The target was the 2Fe-2S ferredoxin of Buchnera aphidicola subsp. Schizaphis graminum.

Target sequence: MPKIFFLPHKLLLPKGGCFECKEGETILNVALKNNIKLEHACEKSCACSTCHCIIRKGFLSLSGWSEKEEDVLDKAWGLESTSRLSCQAIIGNIDIEVQIPLYNTNYIIEN

Starting antibody Fv, numbered sequentially along each chain: VH: QVQLVQSGAEVKKPGASVKVSCKAFGYTSTDDVIHWVRQAPGQGLEWVGWISLGYDLINYAQKFQGRVTMTRDTSISTAYMELSRLRSDDTAVYYCARSTLDLPYMGIWGQGTMVTVSS VL: DIQMTQSPSSVSASVGDRVTIACRASESIRRWLNWYQQRPGKAPQLLIYALDKLQSGVPSRFSGSGSGTDFTLTINSLQPEDFATYYCQQMNSTSSTFGGGTKLEIK

Modelled complex:
Amino acid sequence: MPKIFFLPHKLLLPKGGCFECKEGETILNVALKNNIKLEHACEKSCACSTCHCIIRKGFLSLSGWSEKEEDVLDKAWGLESTSRLSCQAIIGNIDIEVQIPLYNTNYIIEN
Amino acid sequence: QVQLVQSGAEVKKPGASVKVSCKAFGYTSTDDVIHWVRQAPGQGLEWVGWISLGYDLINYAQKFQGRVTMTRDTSISTAYMELSRLRSDDTAVYYCARSTLDLPYMGIWGQGTMVTVSS
Amino acid sequence: DIQMTQSPSSVSASVGDRVTIACRASESIRRWLNWYQQRPGKAPQLLIYALDKLQSGVPSRFSGSGSGTDFTLTINSLQPEDFATYYCQQMNSTSSTFGGGTKLEIK
Repeated sequence: MPKIFFLPHKLLLPKGGCFECKEGETILNVALKNNIKLEHACEKSCACSTCHCIIRKGFLSLSGWSEKEEDVLDKAWGLESTSRLSCQAIIGNIDIEVQIPLYNTNYIIEN
Repeated sequence: QVQLVQSGAEVKKPGASVKVSCKAFGYTSTDDVIHWVRQAPGQGLEWVGWISLGYDLINYAQKFQGRVTMTRDTSISTAYMELSRLRSDDTAVYYCARSTLDLPYMGIWGQGTMVTVSS
Repeated sequence: DIQMTQSPSSVSASVGDRVTIACRASESIRRWLNWYQQRPGKAPQLLIYALDKLQSGVPSRFSGSGSGTDFTLTINSLQPEDFATYYCQQMNSTSSTFGGGTKLEIK
């Protein structure tokens, strides 16, 4: 079974974490199953960037990205070249390393 | 540093298959990905697909689904592309090119393998 | 599949000129657009990746820019060794498409 490694995140996962996951799951679903409260204001509809994450390892092993995801990501704070929407990124069959941006967390905590 | 060396030119008849090899020399890793790209004489570049050297991951261009098979032998750092049911418009130089699972660009290219399909 | 359209198909220019090559995508591809240079009789070589990042060893006279569906490769102060064909490429995890190429001829 592949594993997902979340890098340390000051508010959501201070020590980071490594979790088993299955091919076909989204990064967001694995995060939520493991009590990582990654923001997802649009409920997987690919209409907002609150579920933004950055892939540090295994970027090409994830599902392909669409024009809709690209348009939404253009508005994300802290956009990087391996950024994905965690609600749209489907896990393949290898381990991945994921970083959750602090900007999304800071903005959403006010809510 | 890393070099990709391909097998030699092939001449085939329509209906046959061809298998081209691409051996990686120098430092390689389990994250390496080998792409296959072809170029018909006087034409542009056409992506065929990619295979991971370290993992069981393969993606084929839709146009080649059902005719292309990509394999690897990790013990000798070699990737293979086999194209079946050849036709004259498959005549092209076939390149292999390297990327990683982390970054989607082809930084290192093989020398190319000419495949000629003639009746 | 995403279609990549390059223009012009060929261009003739003098040493020292500034040349631009356009690439248009059928869909938005804002992050992973790459440029390759292919000299006659040689394999392609990576020139620019991720829209505007120069590959190691590529002269600074080359630059990439654009957004959405419209992208350009610019060569400032054209040199004799820049005689080549240039290809843009969209790259995704499951698919990739090259433009038709632009042949640069130096007068």

All structures and effects on binding were computed predictions, not measurements.

## Trial 1: VL Trp32

VL Trp32 to Leu shifted predicted binding favorably from the starting design, the first reference. Leucine still lay against target Phe59, Trp65 and Ser81 but lacked tryptophan's hydrogen bond to the Ser81 backbone, so the local contacts did not explain the gain. This design became the reference.

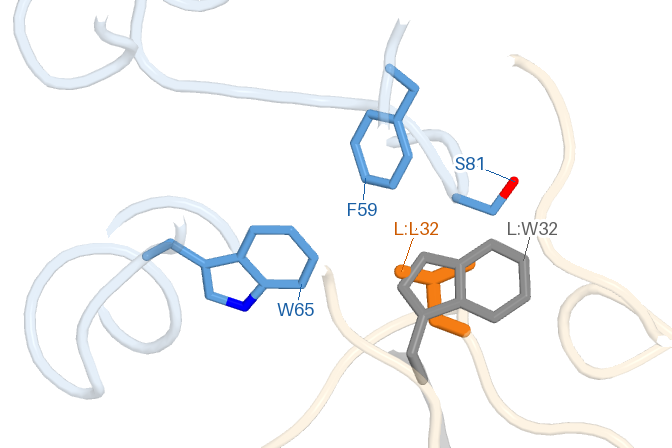
VL Trp32 (gray) to Leu (orange), with target Phe59, Trp65 and Ser81 in blue. Dashes in these pictures mark polar contacts in a single prediction; only those that persist from model to model count as bonds in the text.

## Trial 2: VH Tyr55, Leu57 and Tyr105

With VH Tyr55 to His, Leu57 to Val and Tyr105 to Lys, predicted binding was about flat, and the reference stood. His55 and Val57 both kept contact with target Ile94, although the shorter valine missed Ser61. VH position 105 had no stable contact before or after.

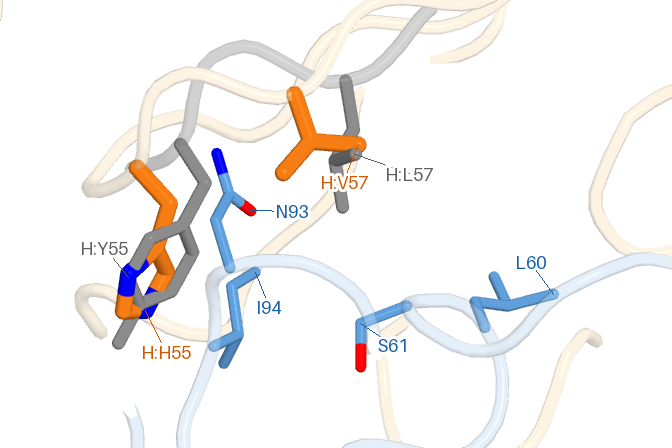
VH Leu57 to Val and Tyr55 to His, near target Ser61 and Ile94.

## Trial 3: VH Leu57 and Tyr105, VL Ser93

The binder received VH Leu57 to Val, VH Tyr105 to Ala and VL Ser93 to Val, with no net effect predicted. VL Val93 traded a hydrogen bond to target Gly64 and contact with Trp65 for packing against Leu60, Ser63 and Gly64, perhaps an even exchange. None was kept.

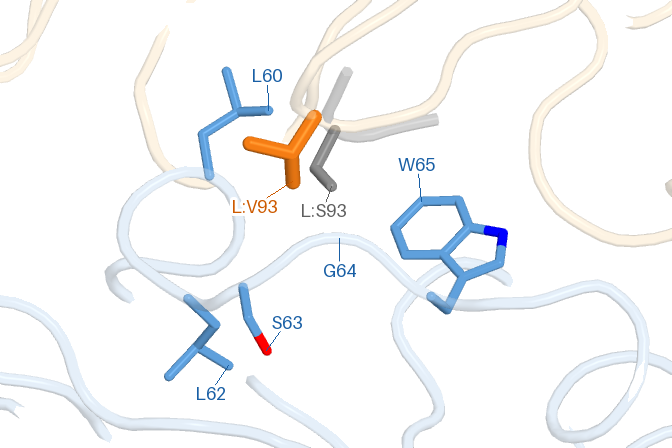
VL Ser93 to Val, near target Leu60, Ser63, Gly64 and Trp65.

## Trial 4: VL Arg31

The binder bearing VL Arg31 to Thr was predicted to stick about as well as the reference, which stayed. Threonine lost contact with target Glu80 but hydrogen-bonded to the Ser81 backbone, suggesting that a small polar residue could serve here.

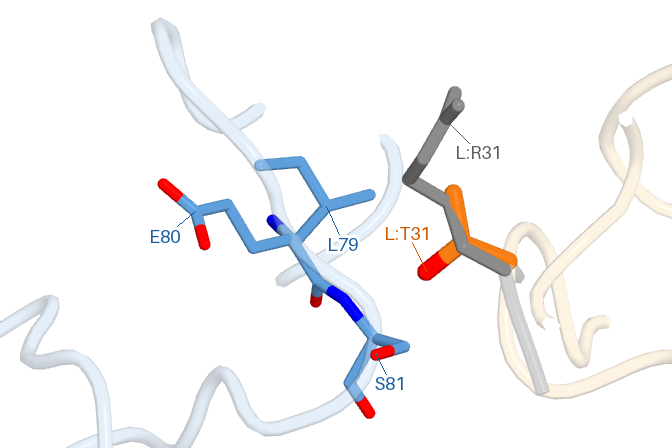
VL Arg31 to Thr, near target Leu79, Glu80 and Ser81.

## Trial 5: VH Pro104

VH Pro104 to Ser was predicted to be severely detrimental and was discarded. Proline had rested against target Phe59 and Leu60, whereas the variant could not be placed reliably on the target. Serine probably removed both a nonpolar contact and the ring's restraint on CDR-H3.

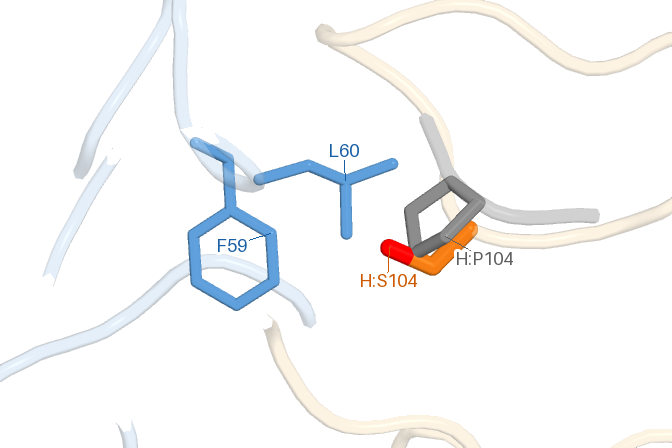
VH Pro104 to Ser, near target Phe59 and Leu60.

## Trial 6: VH Tyr55, VL Arg31 and Leu32

Placed in the reference, VH Tyr55 to Phe, VL Arg31 to Leu and VL Leu32 to Phe shifted predicted binding unfavorably and were dropped. The first two positions kept their partners, while VL Phe32 lost target Trp65. That loss may have mattered, but no substitution was isolated.

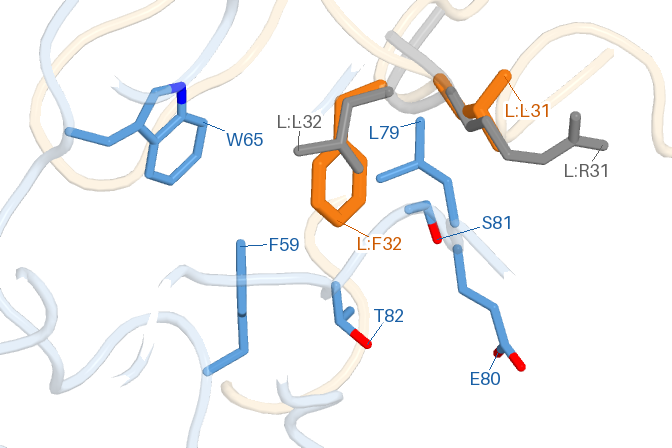
VL Leu32 to Phe and Arg31 to Leu, near target Phe59, Trp65, Glu80 and Ser81.

## Trial 7: VH Leu57 and Tyr105, VL Asn92

With VH Leu57 to His, VH Tyr105 to Asn and VL Asn92 to Phe, computed binding fell sharply, so the reference remained. VH Leu57 had touched target Ser61 and Ile94, and VL Asn92 target Trp65. No trustworthy model of the new complex emerged, leaving the cause unresolved.

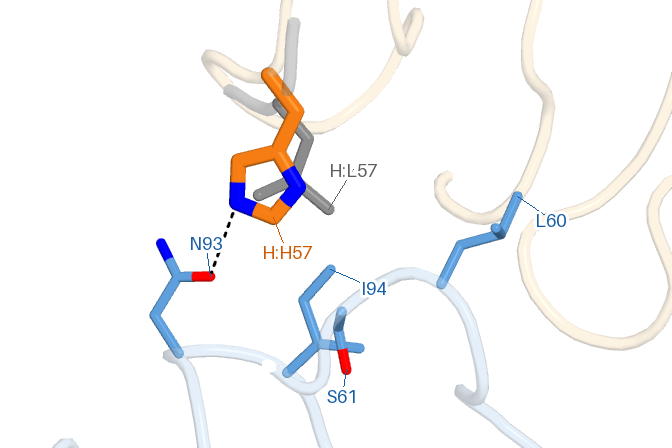
VH Leu57 to His, near target Ser61 and Ile94.

## Trial 8: VL Arg30

The binder was changed by VL Arg30 to Lys, and little net effect on predicted binding followed. Arginine had formed a salt bridge with target Glu70 and a hydrogen bond to the Ser83 backbone. Lysine only grazed Glu70, so those bonds appeared dispensable. The reference kept arginine.

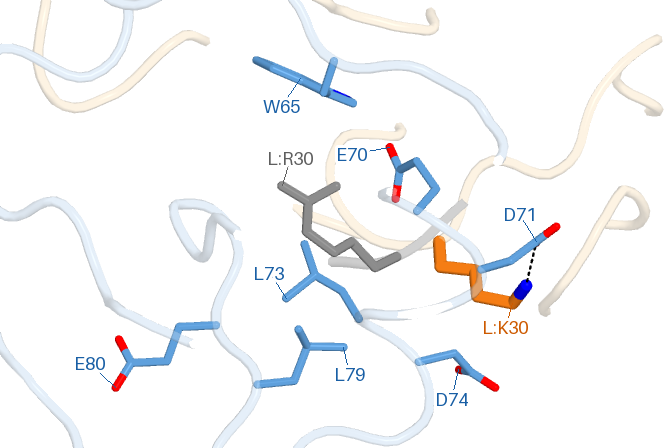
VL Arg30 to Lys, near target Glu70, Asp71 and Asp74.

## Trial 9: VL Ile29

The binder bearing VL Ile29 to Arg was predicted to stick better than the reference and replaced it. Isoleucine had brushed target Glu70 and Asp74, and arginine only skimmed Trp65, Ser66, Glu67 and Glu70. Nearby, however, VL Arg31 gained a salt bridge with target Glu70, and the VL Ser28 backbone bonded to Glu67. Extra positive charge may have helped settle CDR-L1 against this acidic surface.

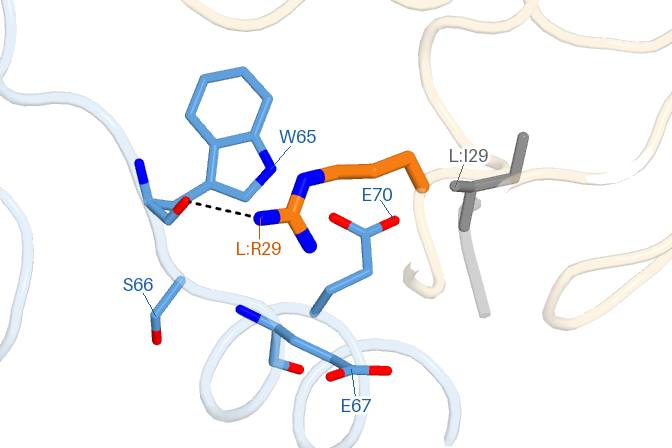
VL Ile29 to Arg, near target Trp65, Ser66, Glu67 and Glu70.

## Trial 10: VL Asn92

VL Asn92 to Leu was predicted to be roughly neutral and was not adopted. Asparagine had leaned on target Trp65 and hydrogen-bonded to its backbone, while leucine hardly reached it. New packing between VL Ser93 and that tryptophan may have compensated.

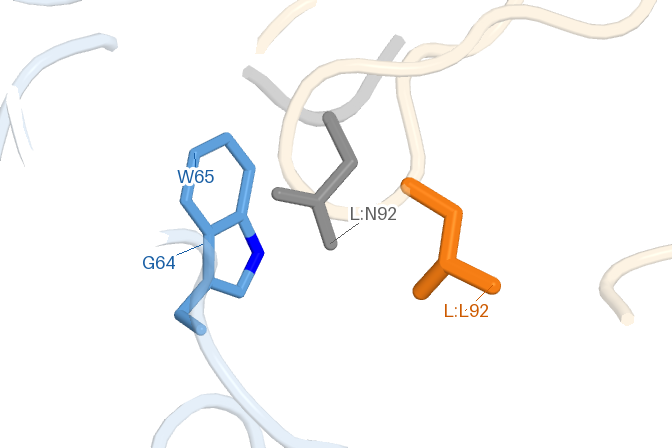
VL Asn92 to Leu, near target Gly64 and Trp65.

## Trial 11: VH Gly54, VL Ser28 and Leu32

Together, VH Gly54 to Lys, VL Ser28 to His and VL Leu32 to Trp shifted predicted binding favorably, giving a new reference. VL His28 kept serine's backbone bond to target Glu67, packed against Glu67, Glu70, Asp71 and Asp74, and hydrogen-bonded to both aspartates. The restored VL Trp32 regained its bond to the target Ser81 backbone, while VH Lys54 made no lasting contact. Histidine added the most contacts, but credit could not be divided.

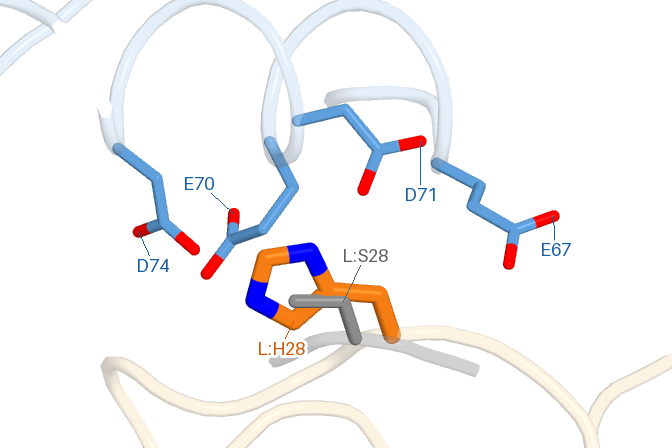
VL Ser28 to His, near target Glu67, Glu70, Asp71 and Asp74.

## Trial 12: VH Asp56 and Leu101, VL His28

With VH Asp56 to Asn, VH Leu101 to Glu and VL His28 to Arg, predicted binding dropped far below the reference, which stood. VL Arg28 formed salt bridges with target Glu67 and Asp71 but lost Glu70 and Asp74. VH Asn56 lost the bond to target Asn93, and VH Glu101 bonded through its backbone to target Phe59 and Leu60, possibly bringing unwelcome charge near them. New salt bridges did not guarantee improvement.

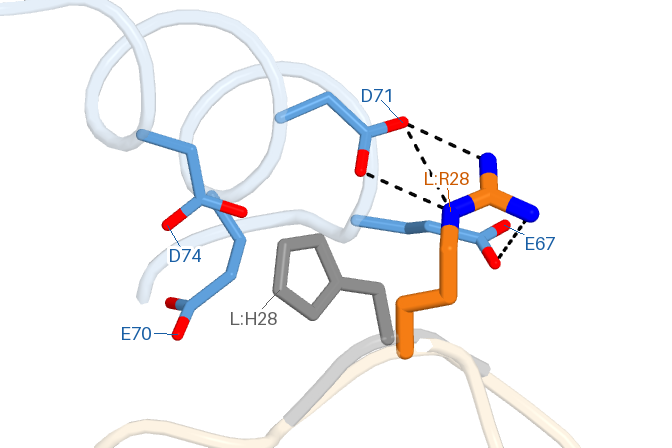
VL His28 to Arg, near target Glu67, Glu70, Asp71 and Asp74.

## Trial 13: VH Asp56 and Leu57, VL Arg29

The binder received VH Asp56 to Gly, VH Leu57 to Gln and VL Arg29 to Phe. Essentially no net effect was predicted, and none was retained. VH Gln57 bonded to the backbones of target Ser61 and Asn93, perhaps offsetting the Asn93 bond lost with VH Asp56. VL Phe29 exchanged a bond to target Trp65 for packing against Glu70.

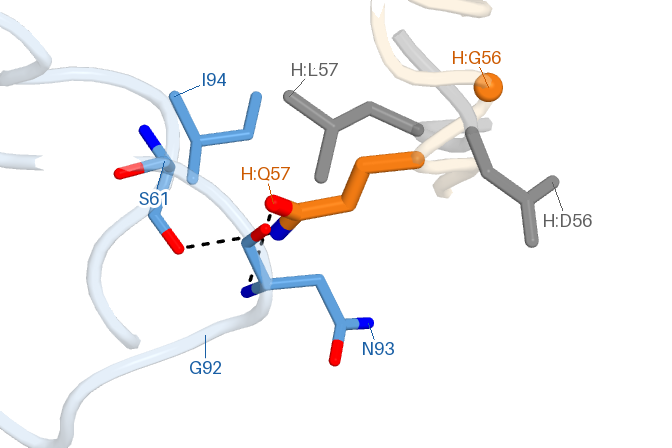
VH Leu57 to Gln and Asp56 to Gly, near target Ser61, Asn93 and Ile94.

## Trial 14: VL His28, Arg29 and Asn92

The binder bearing VL His28 to Ser, Arg29 to Tyr and Asn92 to Asp was predicted to stick far worse and was set aside. Ser28 reached only target Glu67, while Tyr29 and Asp92 both lost hydrogen bonds to the target Trp65 backbone. A more negative VL probably also suited the acidic surface poorly.

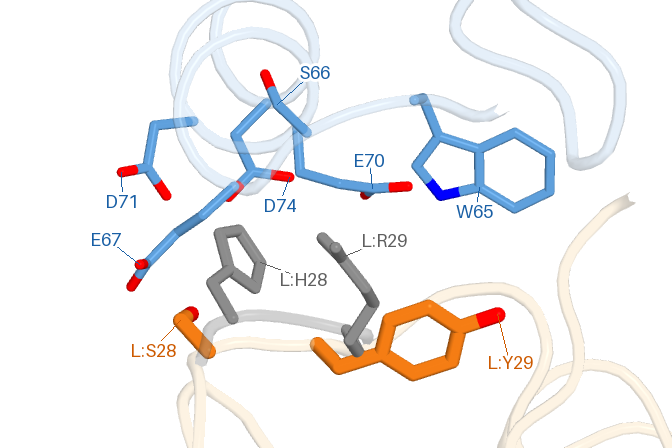
VL His28 to Ser and Arg29 to Tyr, near target Trp65, Glu67, Glu70, Asp71 and Asp74.

## Trial 15: VL Trp32

VL Trp32 to Phe was predicted to be detrimental, so tryptophan stayed. Phenylalanine still touched target Phe59, Trp65 and Ser81 but could not donate the hydrogen bond to Ser81. Leucine had also lacked that bond yet helped in an earlier background, so shape or surroundings probably mattered too.

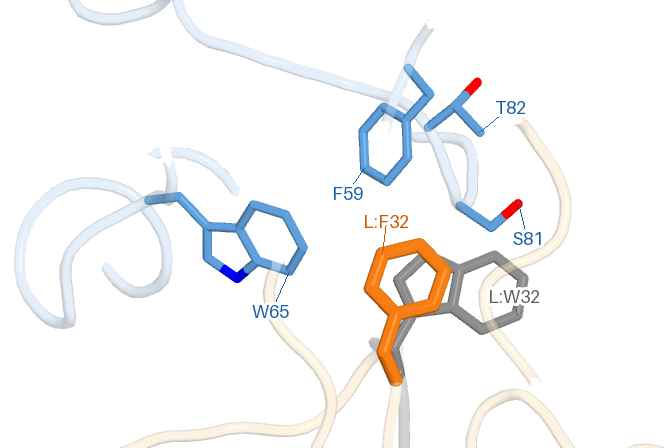
VL Trp32 to Phe, near target Phe59, Trp65 and Ser81.

## Trial 16: VL Arg30

VL Arg30 to Asn left predicted binding about where it was, and the reference held. Arginine's salt bridge, by then with target Asp74, gave way to glancing contact with Glu70 and Asp74. As with lysine, losing the bridge seemed to cost little.

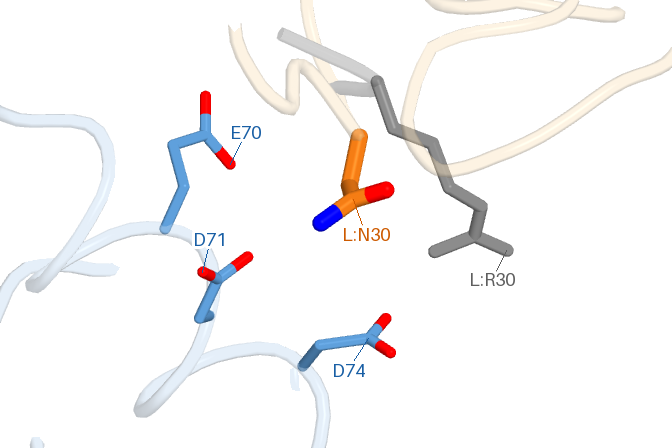
VL Arg30 to Asn, near target Glu70, Asp71 and Asp74.

## Trial 17: VL Arg29

With VL Arg29 to Tyr, modelled binding went down, and arginine was retained. Tyrosine lay against target Trp65 instead of bonding to its backbone, and VL His28 lost packing against target Asp74. Arginine's charge or hydrogen bond may have helped, although phenylalanine had been tolerated alongside other substitutions.

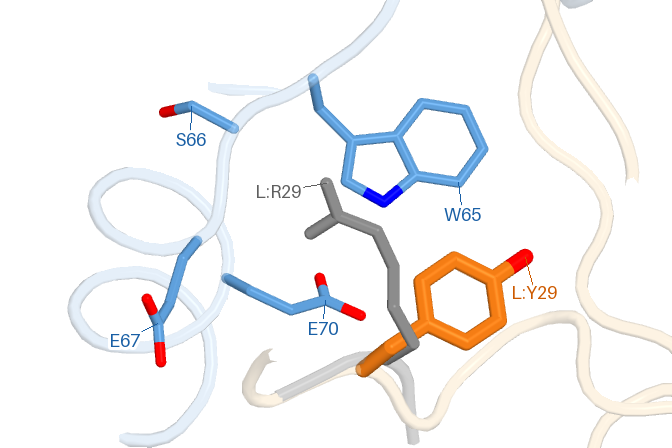
VL Arg29 to Tyr, near target Trp65, Ser66, Glu67 and Glu70.

## Trial 18: VH Leu101, VL Glu27 and Ser93

Applied together, VH Leu101 to Tyr, VL Glu27 to Asp and VL Ser93 to Gln were predicted to be strongly detrimental and were rejected. VH Leu101 had bonded to the target backbone at Leu60, and VL Ser93 at Leu62 and Gly64, while VL Glu27 sat beside the like-charged target Glu67. Larger residues might have crowded those backbone contacts, but the variant's placement was too uncertain to tell.

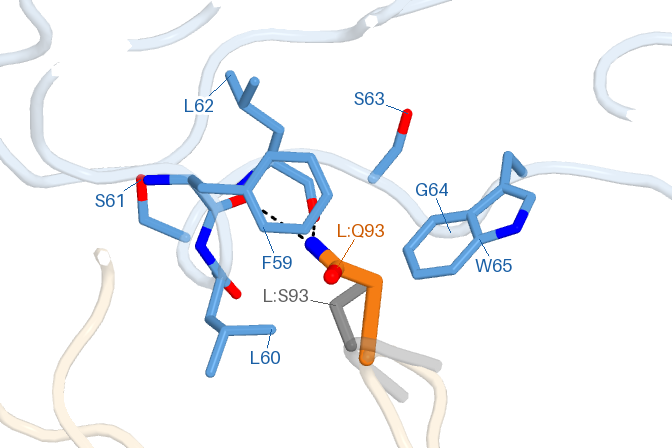
VL Ser93 to Gln, near target Leu60, Leu62 and Gly64.

## What the predictions favored

The best design came from trial 11 and differed from the start by VH Gly54 to Lys, VL Ser28 to His and VL Ile29 to Arg. Its predicted binding was far better than the start's, with moderate confidence in the modelled interface.

Final sequence: VH: QVQLVQSGAEVKKPGASVKVSCKAFGYTSTDDVIHWVRQAPGQGLEWVGWISLKYDLINYAQKFQGRVTMTRDTSISTAYMELSRLRSDDTAVYYCARSTLDLPYMGIWGQGTMVTVSS VL: DIQMTQSPSSVSASVGDRVTIACRASEHRRRWLNWYQQRPGKAPQLLIYALDKLQSGVPSRFSGSGSGTDFTLTINSLQPEDFATYYCQQMNSTSSTFGGGTKLEIK

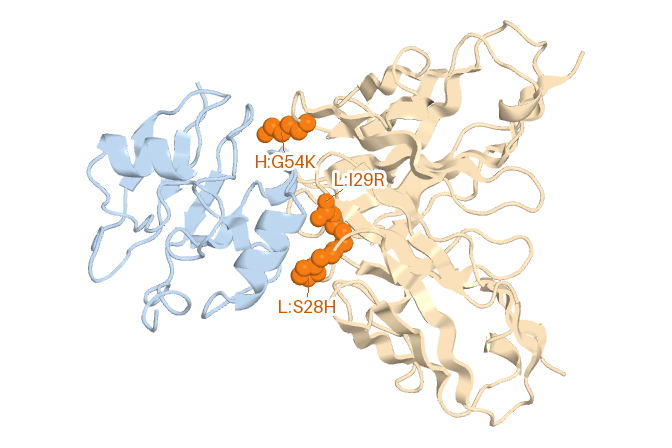
The final complex, with the target pale blue, the binder pale orange and side chains differing from the start as orange spheres.

Against the target's acidic Glu67, Glu70, Asp71 and Asp74, the predictions favored hydrogen-bond donors and selectively placed positive charge: arginine at VL 29 and, on evidence from combined substitutions only, histidine at VL 28. Against target Phe59, Leu60 and Trp65, they favored nonpolar packing from proline at VH 104 and tryptophan or leucine at VL 32, with VH Leu101 and Asp102 holding the target backbone. VL 30 and 31 accepted smaller polar residues, and VH 55 to 57 tolerated several replacements.

The predictions argued against serine at VH 104, phenylalanine at VL 32 and tyrosine at VL 29. Less certainly, since these appeared only in combinations, they also discouraged glutamate or tyrosine at VH 101 and aspartate or phenylalanine at VL 92.